Antibody Fv design against an Lrp/AsnC family transcriptional regulator

Target, a Terrabacteria group regulator or possibly one domain of it: MKAYMFINAMRGQSLALTKAIRVVGGVTGADAITGDYDIVAMVEARDLADLRTTMAGVQAIDGILKTTTCMVLSD

Starting Fv: VH: EVQLVESGGGLVQPGGSLRLSCAASGFTITVKYIHWVRQAPGKGLEWVGAILPVISNTNYADSVKGRFTISADTSKNTAYLQMNSLRAEDTAVYYCARLVIRRGQPPLKYWGQGTLVTVSS VL: DIQMTQSPSSLSASVGDRVTITCRASQVIKSYLAWYQQKPGKAPKLLIYAASRLASGVPSRFSGSGSGTDFTLTISSLQPEDFATYYCQQLYIFPYTFGQGTKVEIK

Backbone model:
């Protein structure tokens, strides 16, 4: 299963925190972006339990202010 | 229980070097910012710098850039402050601290007890 | 860098007085501001976070207000144990700068 995490990060550290997010297991990509969110991360997981583990890993990084996880609906 | 314990302070001559340690327990530092803050005798608090250990991302105050280096050893759960080219104005109690900022939640703020660095002839 | 300016630098007050300390940021920091109490020989203790939220275990006579650039710490009825130095700190962007401190002395 695939999901996107939309992330707000502490001011001035989006590039550094993007690198930290990329080292979390289950994250297959992360980019700093413009708009209402600072970072988007791409997550691939076997099941919901794996997804929750990856989400918790990202959320545990200091400087992550808010996350919004959107599951991909296509098969 | 979360604890931070600084060590390595002492007396050093101007131009000398000293390395401080910040040993953490009760949490893993790998994805947490560890901060150094100092306070000169009778003076206010000054933020020195911080590290995010997992990627060795460091940030420094202008007053110490080029002279101080923050590093971490995640296998020892310890951060370090390497101080080179020390000056009299670097005389201070040095604290390490963990700051957590999340929207809608209190920051978890933990401070060590401090370690004194005296730079004197 | 965001400079934090506290006022006053020191004050003397009597037990029971209402004490107000101000902190001004050189740039907008929204509500990313903390207040600390420090007693001699000890590490700072968090009082207020997010400009206005009371930290756990802190007496309710302490309160914080403000957003943007202008912030206030209030002690509604000063107690003898409130003799200390108070610092604000912005937590918006590195470097996480402190105000210069306000020393509160009990008459």
């Amino acid at each position: 299963m695939k999901a996107y995490m939309f992330i707000n990060a502490m001011r001035g550290q989006s590039l550094a925190l993007t690198k930290a997010i990329r080292v979390v297991g289950g994250v297959t990509g992360a980019d700093a972006i413009t708009g209402d969110y600072d970072i988007v991360a791409m997550v691939e997981a076997r099941d919901l339990a794996d997804l929750r583990t990856t989400m918790a890993g990202v959320q545990a990084i200091d400087g992550i202010l808010k996350t919004t996880t959107c599951m991909v609906l296509s098969d | 229980e979360v604890q931070l314990v600084e060590s390595g302070g002492g007396l050093v001559q101007p131009g000398g070097s000293l390395r401080l340690s910040c040993a953490a327990s009760g949490f893993t530092i790998t994805v947490k910012y560890i901060h150094w803050v100092r306070q000169a005798p009778g003076k206010g608090l000054e933020w020195v710098g911080a590290i995010l250990p997992v990627i060795s991302n460091t940030n420094y105050a202008d007053s110490v850039k080029g002279r101080f280096t923050i590093s971490a050893d995640t296998s020892k759960n310890t951060a370090y402050l390497q101080m080179n080219s020390l000056r009299a104005e670097d005389t201070a109690v040095y604290y390490c601290a963990r700051l957590v900022i999340r929207r809608g939640q209190p920051p978890l703020k933990y401070w060590g007890q401090g370690t004194l660095v005296t730079v004197s002839s | 860098d965001i400079q934090m300016t506290q006022s006053p630098s020191s004050l003397s007050a009597s037990v029971g007085d209402r004490v107000t300390i101000t902190c001004r940021a050189s740039q907008v920091i929204k509500s990313y501001l903390a207040w600390y109490q420090q007693k001699p020989g000890k590490a700072p203790k968090l009082l207020i976070y997010a400009a206005s939220r009371l930290a756990s275990g802190v007496p309710s006579r302490f309160s914080g207000s403000g957003s943007g650039t202008d912030f206030t710490l209030t002690i509604s009825s000063l107690q003898p144990e409130d003799f200390a130095t108070y610092y604000c700190q912005q937590l918006y962007i590195f470097p996480y700068t402190f105000g210069q401190g306000t020393k509160v002395e009990i008459k």

The site comprised a target loop carrying M10, R11 and Q13, a helical patch of A16, L17, K19, A20 and V23, and a stretch running from helical Q59 and A60 through the I61–I64 loop to L65 on a strand. At the start, CDR-H1 lay against A60–D62, CDR-H2 covered the helical patch, CDR-H3 reached Q59 and D62, and CDR-L3 met M10, R11 and Q13.

All structures and statements about binding here come from computation, and none from experiment. Numbering is sequential along each chain. Binder residues are marked VH or VL, and unmarked residues are the target's. Each candidate was built on, and compared with, the best design up to that point, called the baseline.

The first candidate combined VH K32T with VL Y92P. VH K32 had formed a salt bridge with D62 and a hydrogen bond to the A60 backbone, while VL Y92 had packed against R11 and hydrogen-bonded to it. The pair was computed to be strongly unfavorable. No reliable binding pose emerged, so there were no new contacts to read. Proline may have distorted CDR-L3, but the effects of the two changes could not be separated.

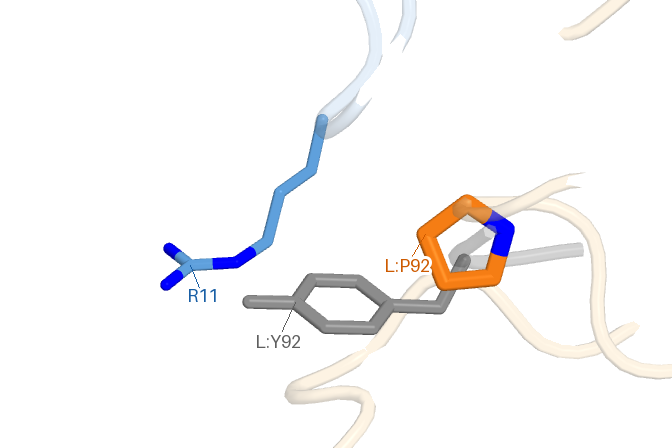
VL Y92P beside target R11, with the old side chain in gray, the new one in orange and target residues in blue. Only one of the repeated predictions is pictured each time, with dashes for its possible hydrogen bonds; some don't hold up in repeat predictions, and the text doesn't count them.

VL Y92D replaced the same R11-contacting tyrosine, this time alone. The result was a predicted gain, and it became the baseline. The aspartate formed a salt bridge with R11. Charge pairing probably suited this arginine better than an aromatic contact, especially with the positive VL K30 nearby.

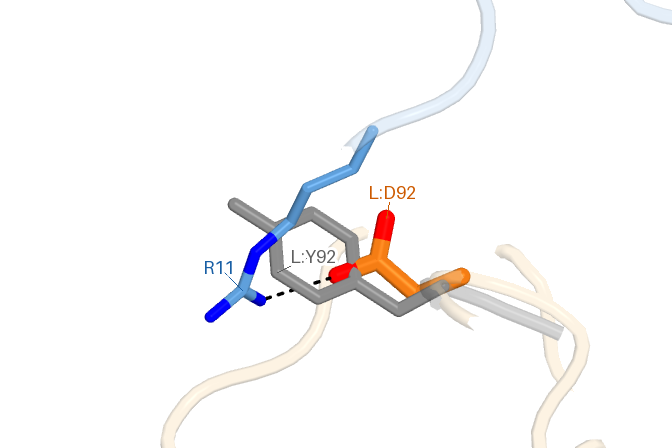
VL Y92D and target R11.

VL F94Y added a hydroxyl to a ring that had packed on M10 and Q13. It brought a large predicted loss. The tyrosine kept Q13 but left M10, and new packing of VH R102 on Q59 did not compensate. The space beside the methionine appeared to be a close, nonpolar fit with little room for a hydroxyl.

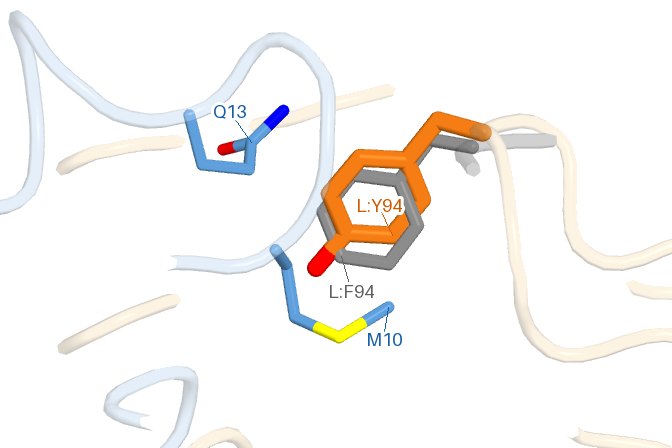
VL F94Y with target M10 and Q13.

VH R98Y/R102L replaced two arginines, the first salt-bridged to D62 and the second only grazing Q59 and A60 in this baseline. This was computed to be highly unfavorable. VH Y98 hardly reached D62, VH L102 had no lasting contact, and VH V54 came off V23, although VH L99 now packed on D62. Removing both positive charges near an acidic residue may have contributed, but neither change was tested alone.

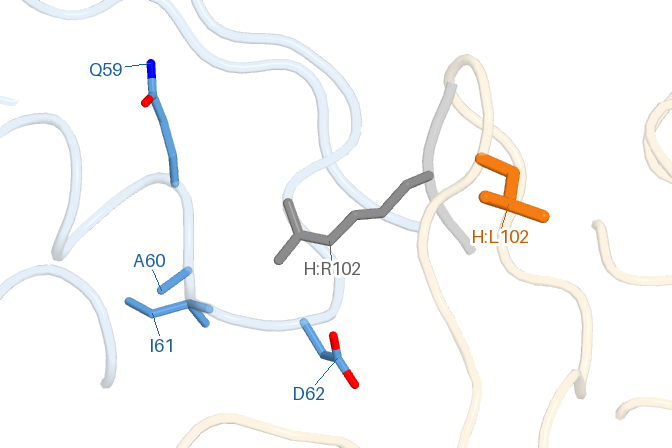
VH R102L with target Q59, A60, I61 and D62.

In VH Y33W/VL I93V, the tyrosine had hydrogen-bonded to Q13 and, through its backbone, to D62, on which it also packed. The isoleucine had rested on R11. A large loss was predicted. VH W33 kept those interactions and added packing on Q13, VL V93 stayed on R11, and VH I55 lost A20. So similar a set of contacts explained little, though the larger ring may have shifted the fit.

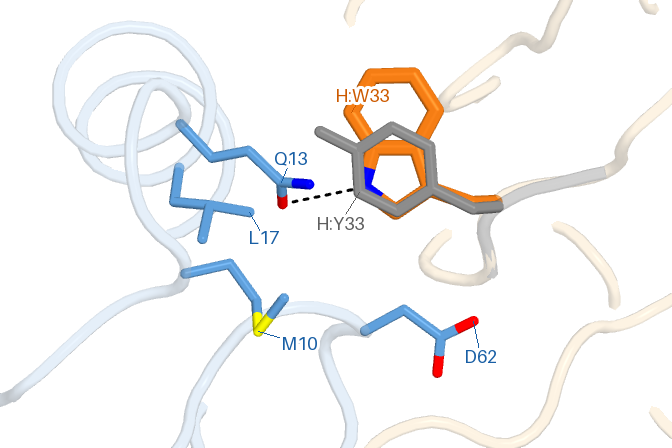
VH Y33W with target M10, Q13, L17 and D62.

VH R103L/VL I93V paired the same shortening of the isoleucine on R11 with replacement of an arginine that only brushed L65 and K66. Predicted binding was essentially unchanged. VH L103 made no persistent contact, VL V93 still packed on R11, and VL Q27 gained a hydrogen bond to R11. Valine thus seemed tolerable, which pointed to VH Y33W as the likelier cause of the preceding loss.

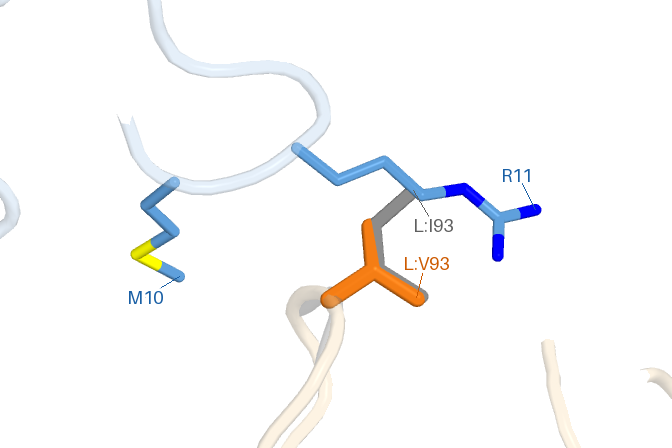
VL I93V with target M10 and R11.

VH R103Y put an aromatic ring in place of that arginine at the edge of L65 and K66. It was computed to be neutral. The tyrosine packed on K66, but this peripheral contact apparently added little.

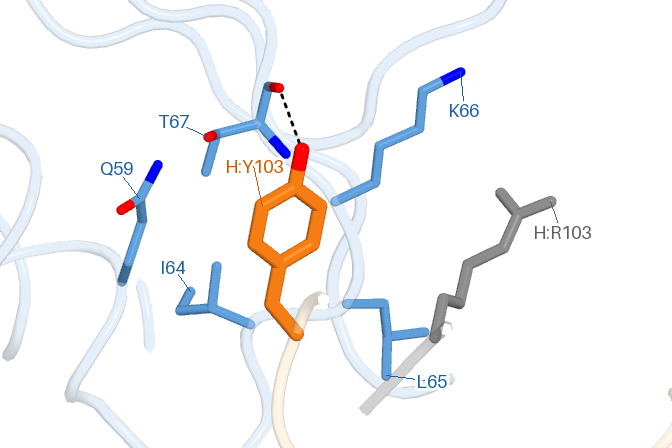
VH R103Y with target Q59 and I64–T67, the old binder overlaid on the new pose.

VL I93W enlarged the side chain lying against R11. This was a predicted loss. Tryptophan still packed on R11, so the contacts gave no clear cause. With isoleucine and valine both accommodated, the position may simply have preferred a compact side chain.

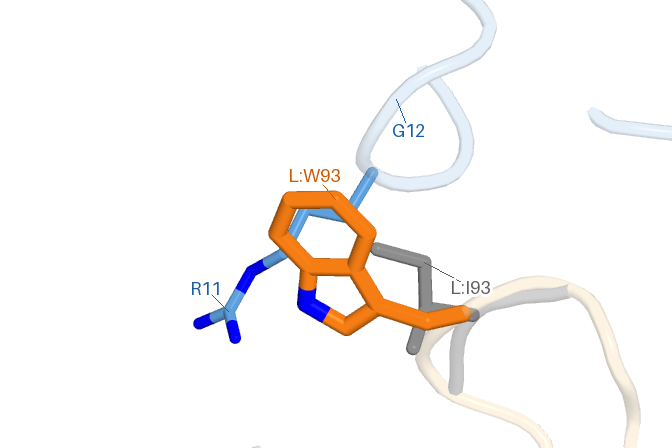
VL I93W with target R11 and G12.

VL V28T made a polar residue out of a valine that scarcely reached R11. Neither gain nor loss was predicted. The threonine remained just as marginal, which probably explained the indifference. The VL Q27 hydrogen bond to R11 appeared again, without evident benefit.

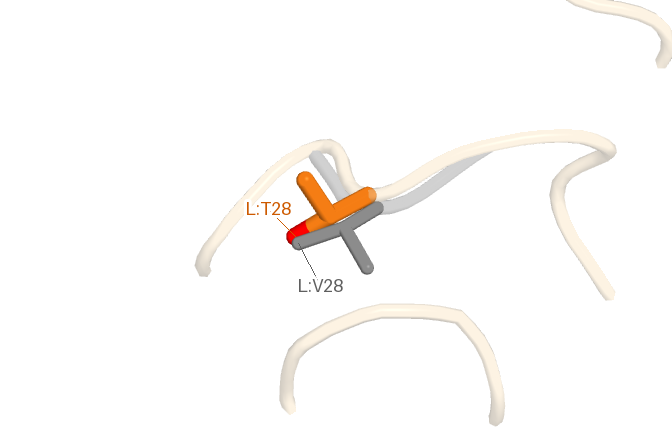
VL V28T, with no target residue near enough to be drawn.

VH V54R/N59Q changed a valine packed on A20 and V23 and an asparagine hydrogen-bonded to Q13. The combination was computed to be unfavorable. VH R54 retained V23 but not A20, VH Q59 only skimmed Q13, and VH N57 lost its packing on A16. A long charged residue was plausibly a poor match for the small nonpolar side chains of the helix, though the missing hydrogen bond could also have mattered.

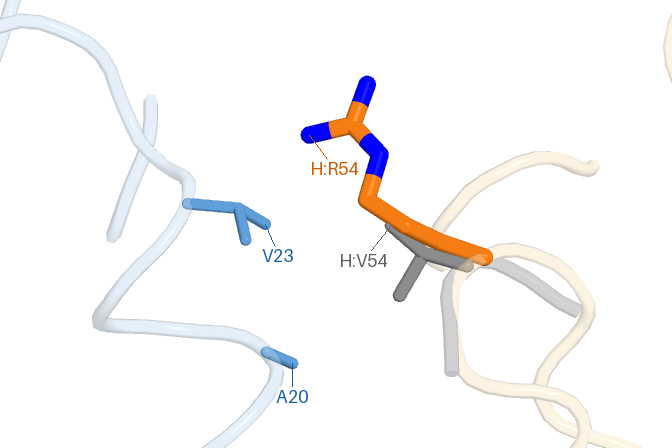
VH V54R with target A20 and V23.

VH K32F replaced the lysine that, in this baseline, packed on D62 and hydrogen-bonded to the A60 backbone. The prediction stayed about level. Phenylalanine kept the D62 packing, while the A60 hydrogen bond and the salt bridge from VH R98 to D62 both disappeared. Either those polar contacts were individually modest or the ring made up for them. The missing salt bridge was therefore unlikely to be the whole explanation for VH R98Y/R102L.

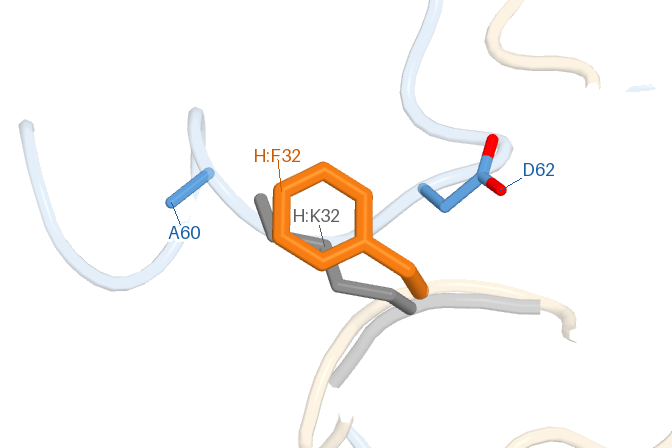
VH K32F with target A60 and D62.

VH N59Y/VL Y96W enlarged both the asparagine bonded to Q13 and a tyrosine packed on M10. A predicted loss followed. VH Y59 kept the hydrogen bond and also packed on Q13, and VL W96 stayed on M10, but VH N57 no longer lay on A16. Added bulk at either position may have displaced neighboring residues.

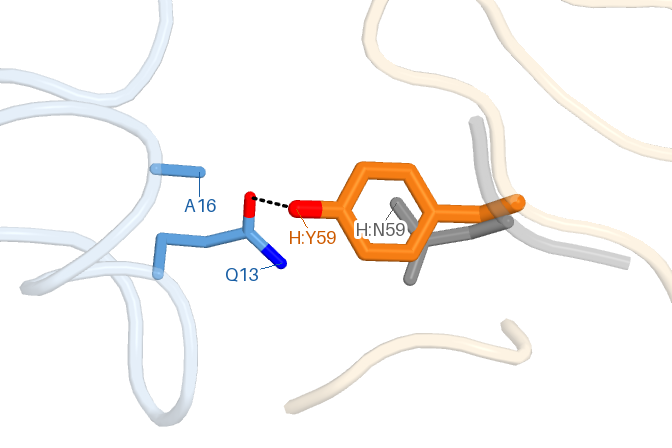
VH N59Y with target Q13 and A16.

VL Y32S removed a ring that had packed on L65. It made no appreciable difference to predicted binding. The serine had no stable contact with the target, suggesting that the tyrosine had contributed little.

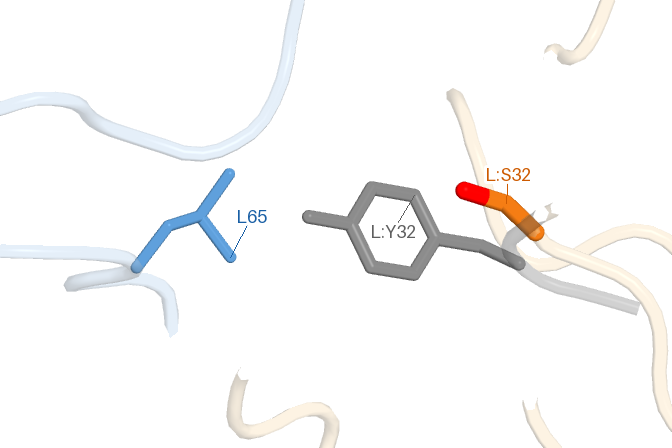
VL Y32S and target L65.

VH I55V/G104D shortened an isoleucine spanning A16, K19 and A20 and replaced a glycine with no regular target contact. The candidate was computed to be favorable and became the baseline, with VL Y92D retained. VH V55 packed on K19 and A20 but not A16, and VH D104 stayed clear of the target. The contacts did not account for the gain. Valine may have sat more easily on the helix, or aspartate may have altered the shape or charge of CDR-H3.

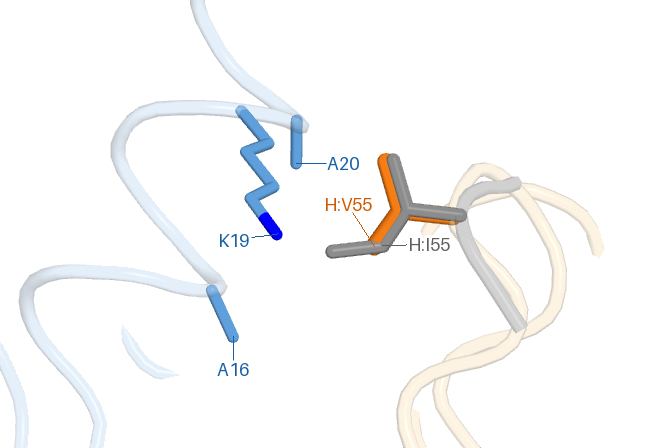
VH I55V with target A16, K19 and A20.

VH N57W/I101V altered an asparagine resting on A16 and an isoleucine at the fringe of G63 and L65. The outcome was a predicted loss. VH W57 packed on both A16 and Q13, VH N59 lost its hydrogen bond to Q13, and VH V101 made no sustained contact. The indole may have crowded out its polar neighbor, although a cost from the valine could not be excluded.

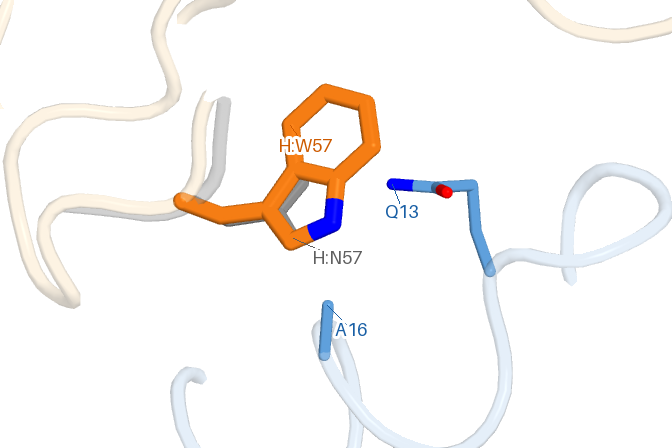
VH N57W with target Q13 and A16.

VH K32H/VL F94L changed the lysine contacting A60 and D62 along with the phenylalanine on M10 and Q13. Together they were computed to be very unfavorable. VH H32 hydrogen-bonded to D62 and packed on it, as VH V100 now also did, but the A60 bond was gone. VL L94 touched only Q13, and VH R102 lost the baseline's hydrogen bond to the I64 backbone and its packing on L65. The departure from M10 echoed VL F94Y, making the leucine a plausible but unproven cause.

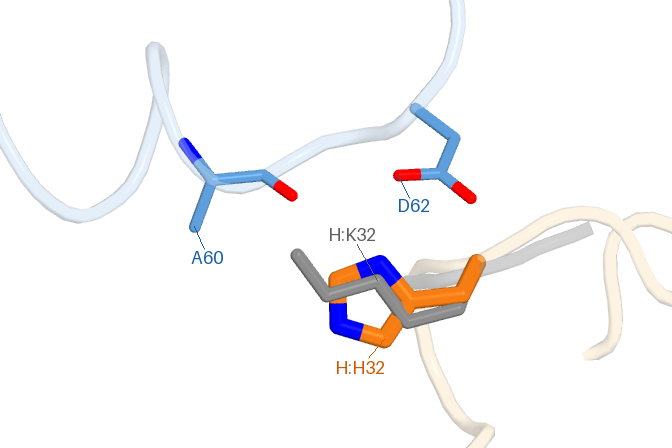
VH K32H with target A60 and D62.

VH K32R/VL Y96W kept the charge at the position facing A60 and D62 and enlarged the tyrosine on M10. It gave a predicted loss. VH R32 packed on D62 without bonding to A60, VL W96 remained on M10, and VH R102 again let go of I64 and L65. Both candidates containing VL Y96W had now fallen behind, hinting at limited room near M10, though that change was never isolated.

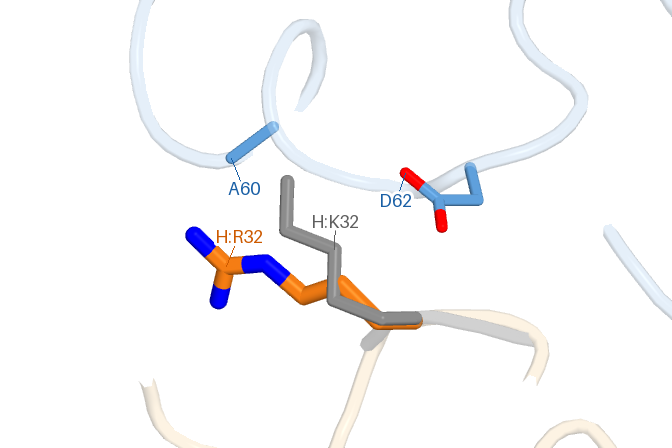
VH K32R with target A60 and D62.

VH Y33T/VL F94R replaced two aromatics that both contacted M10 and Q13, the tyrosine also engaging D62. The predicted loss was large. VH T33 kept only the backbone hydrogen bond to D62, and VL R94 bonded to the G12 backbone instead of its former partners. VL Y96 gained a hydrogen bond to Q13 as VH N59 lost its own. Stripping both rings from around the methionine probably cost more than the new polar contacts returned.

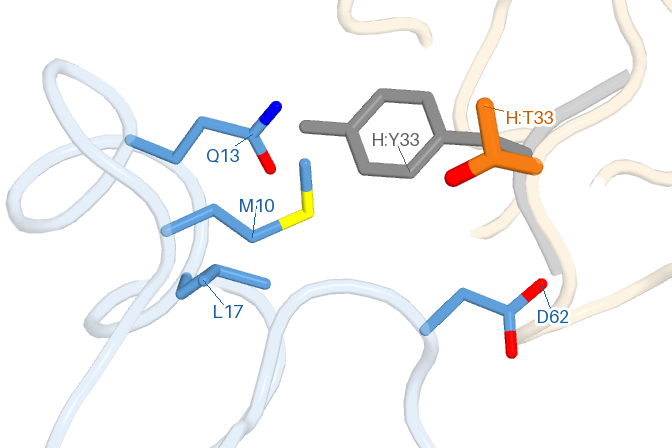
VH Y33T with target M10, Q13, L17 and D62.

The best design overall carried VH I55V/G104D and VL Y92D. It had a confidently modelled interface and a large predicted gain over the start.

Final Fv: VH: EVQLVESGGGLVQPGGSLRLSCAASGFTITVKYIHWVRQAPGKGLEWVGAILPVVSNTNYADSVKGRFTISADTSKNTAYLQMNSLRAEDTAVYYCARLVIRRDQPPLKYWGQGTLVTVSS VL: DIQMTQSPSSLSASVGDRVTITCRASQVIKSYLAWYQQKPGKAPKLLIYAASRLASGVPSRFSGSGSGTDFTLTISSLQPEDFATYYCQQLDIFPYTFGQGTKVEIK

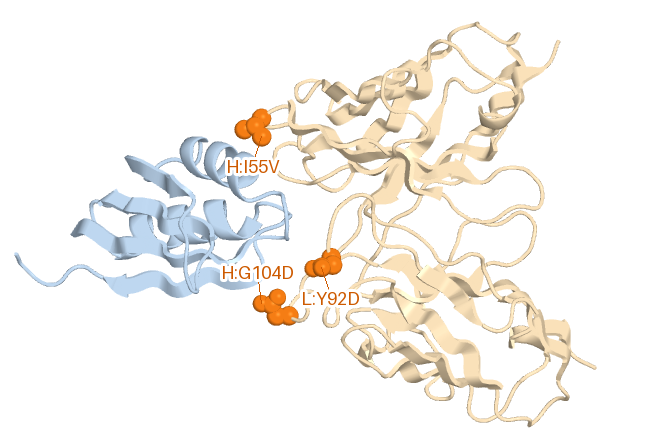
The final complex, with the target in pale blue, the binder in pale orange and side chains that differ from the start as orange spheres.

For this target, the predictions favored an acidic residue at VL 92 to pair with R11, the only improvement traced to a single change, with a compact aliphatic residue beside it at VL 93. Around M10 and Q13 they favored the existing rings of VH Y33, VL F94 and VL Y96. Every candidate that altered one of these did worse, although only VL F94Y was tested alone. On the helical patch, the preferred arrangement was valines at VH 54 and 55 and asparagines at VH 57 and 59, the latter hydrogen-bonded to Q13. VH D104 accompanied VH V55, and their shares of the predicted gain remained unknown.

The best model held the D62 loop through backbone hydrogen bonds from VH V31 and VH Y33, packing from VH K32, a salt bridge from VH R98, and bonds from VH R102 to the Q59 and I64 backbone. VH 32 also accepted phenylalanine, and VH 103, VL 28 and VL 32 tolerated the changes tried. The predictions argued against replacing both VH R98 and VH R102, against polar or charged groups at VL 94, and against extra bulk near M10, R11 and Q13, where every candidate introducing tryptophan gave a predicted loss.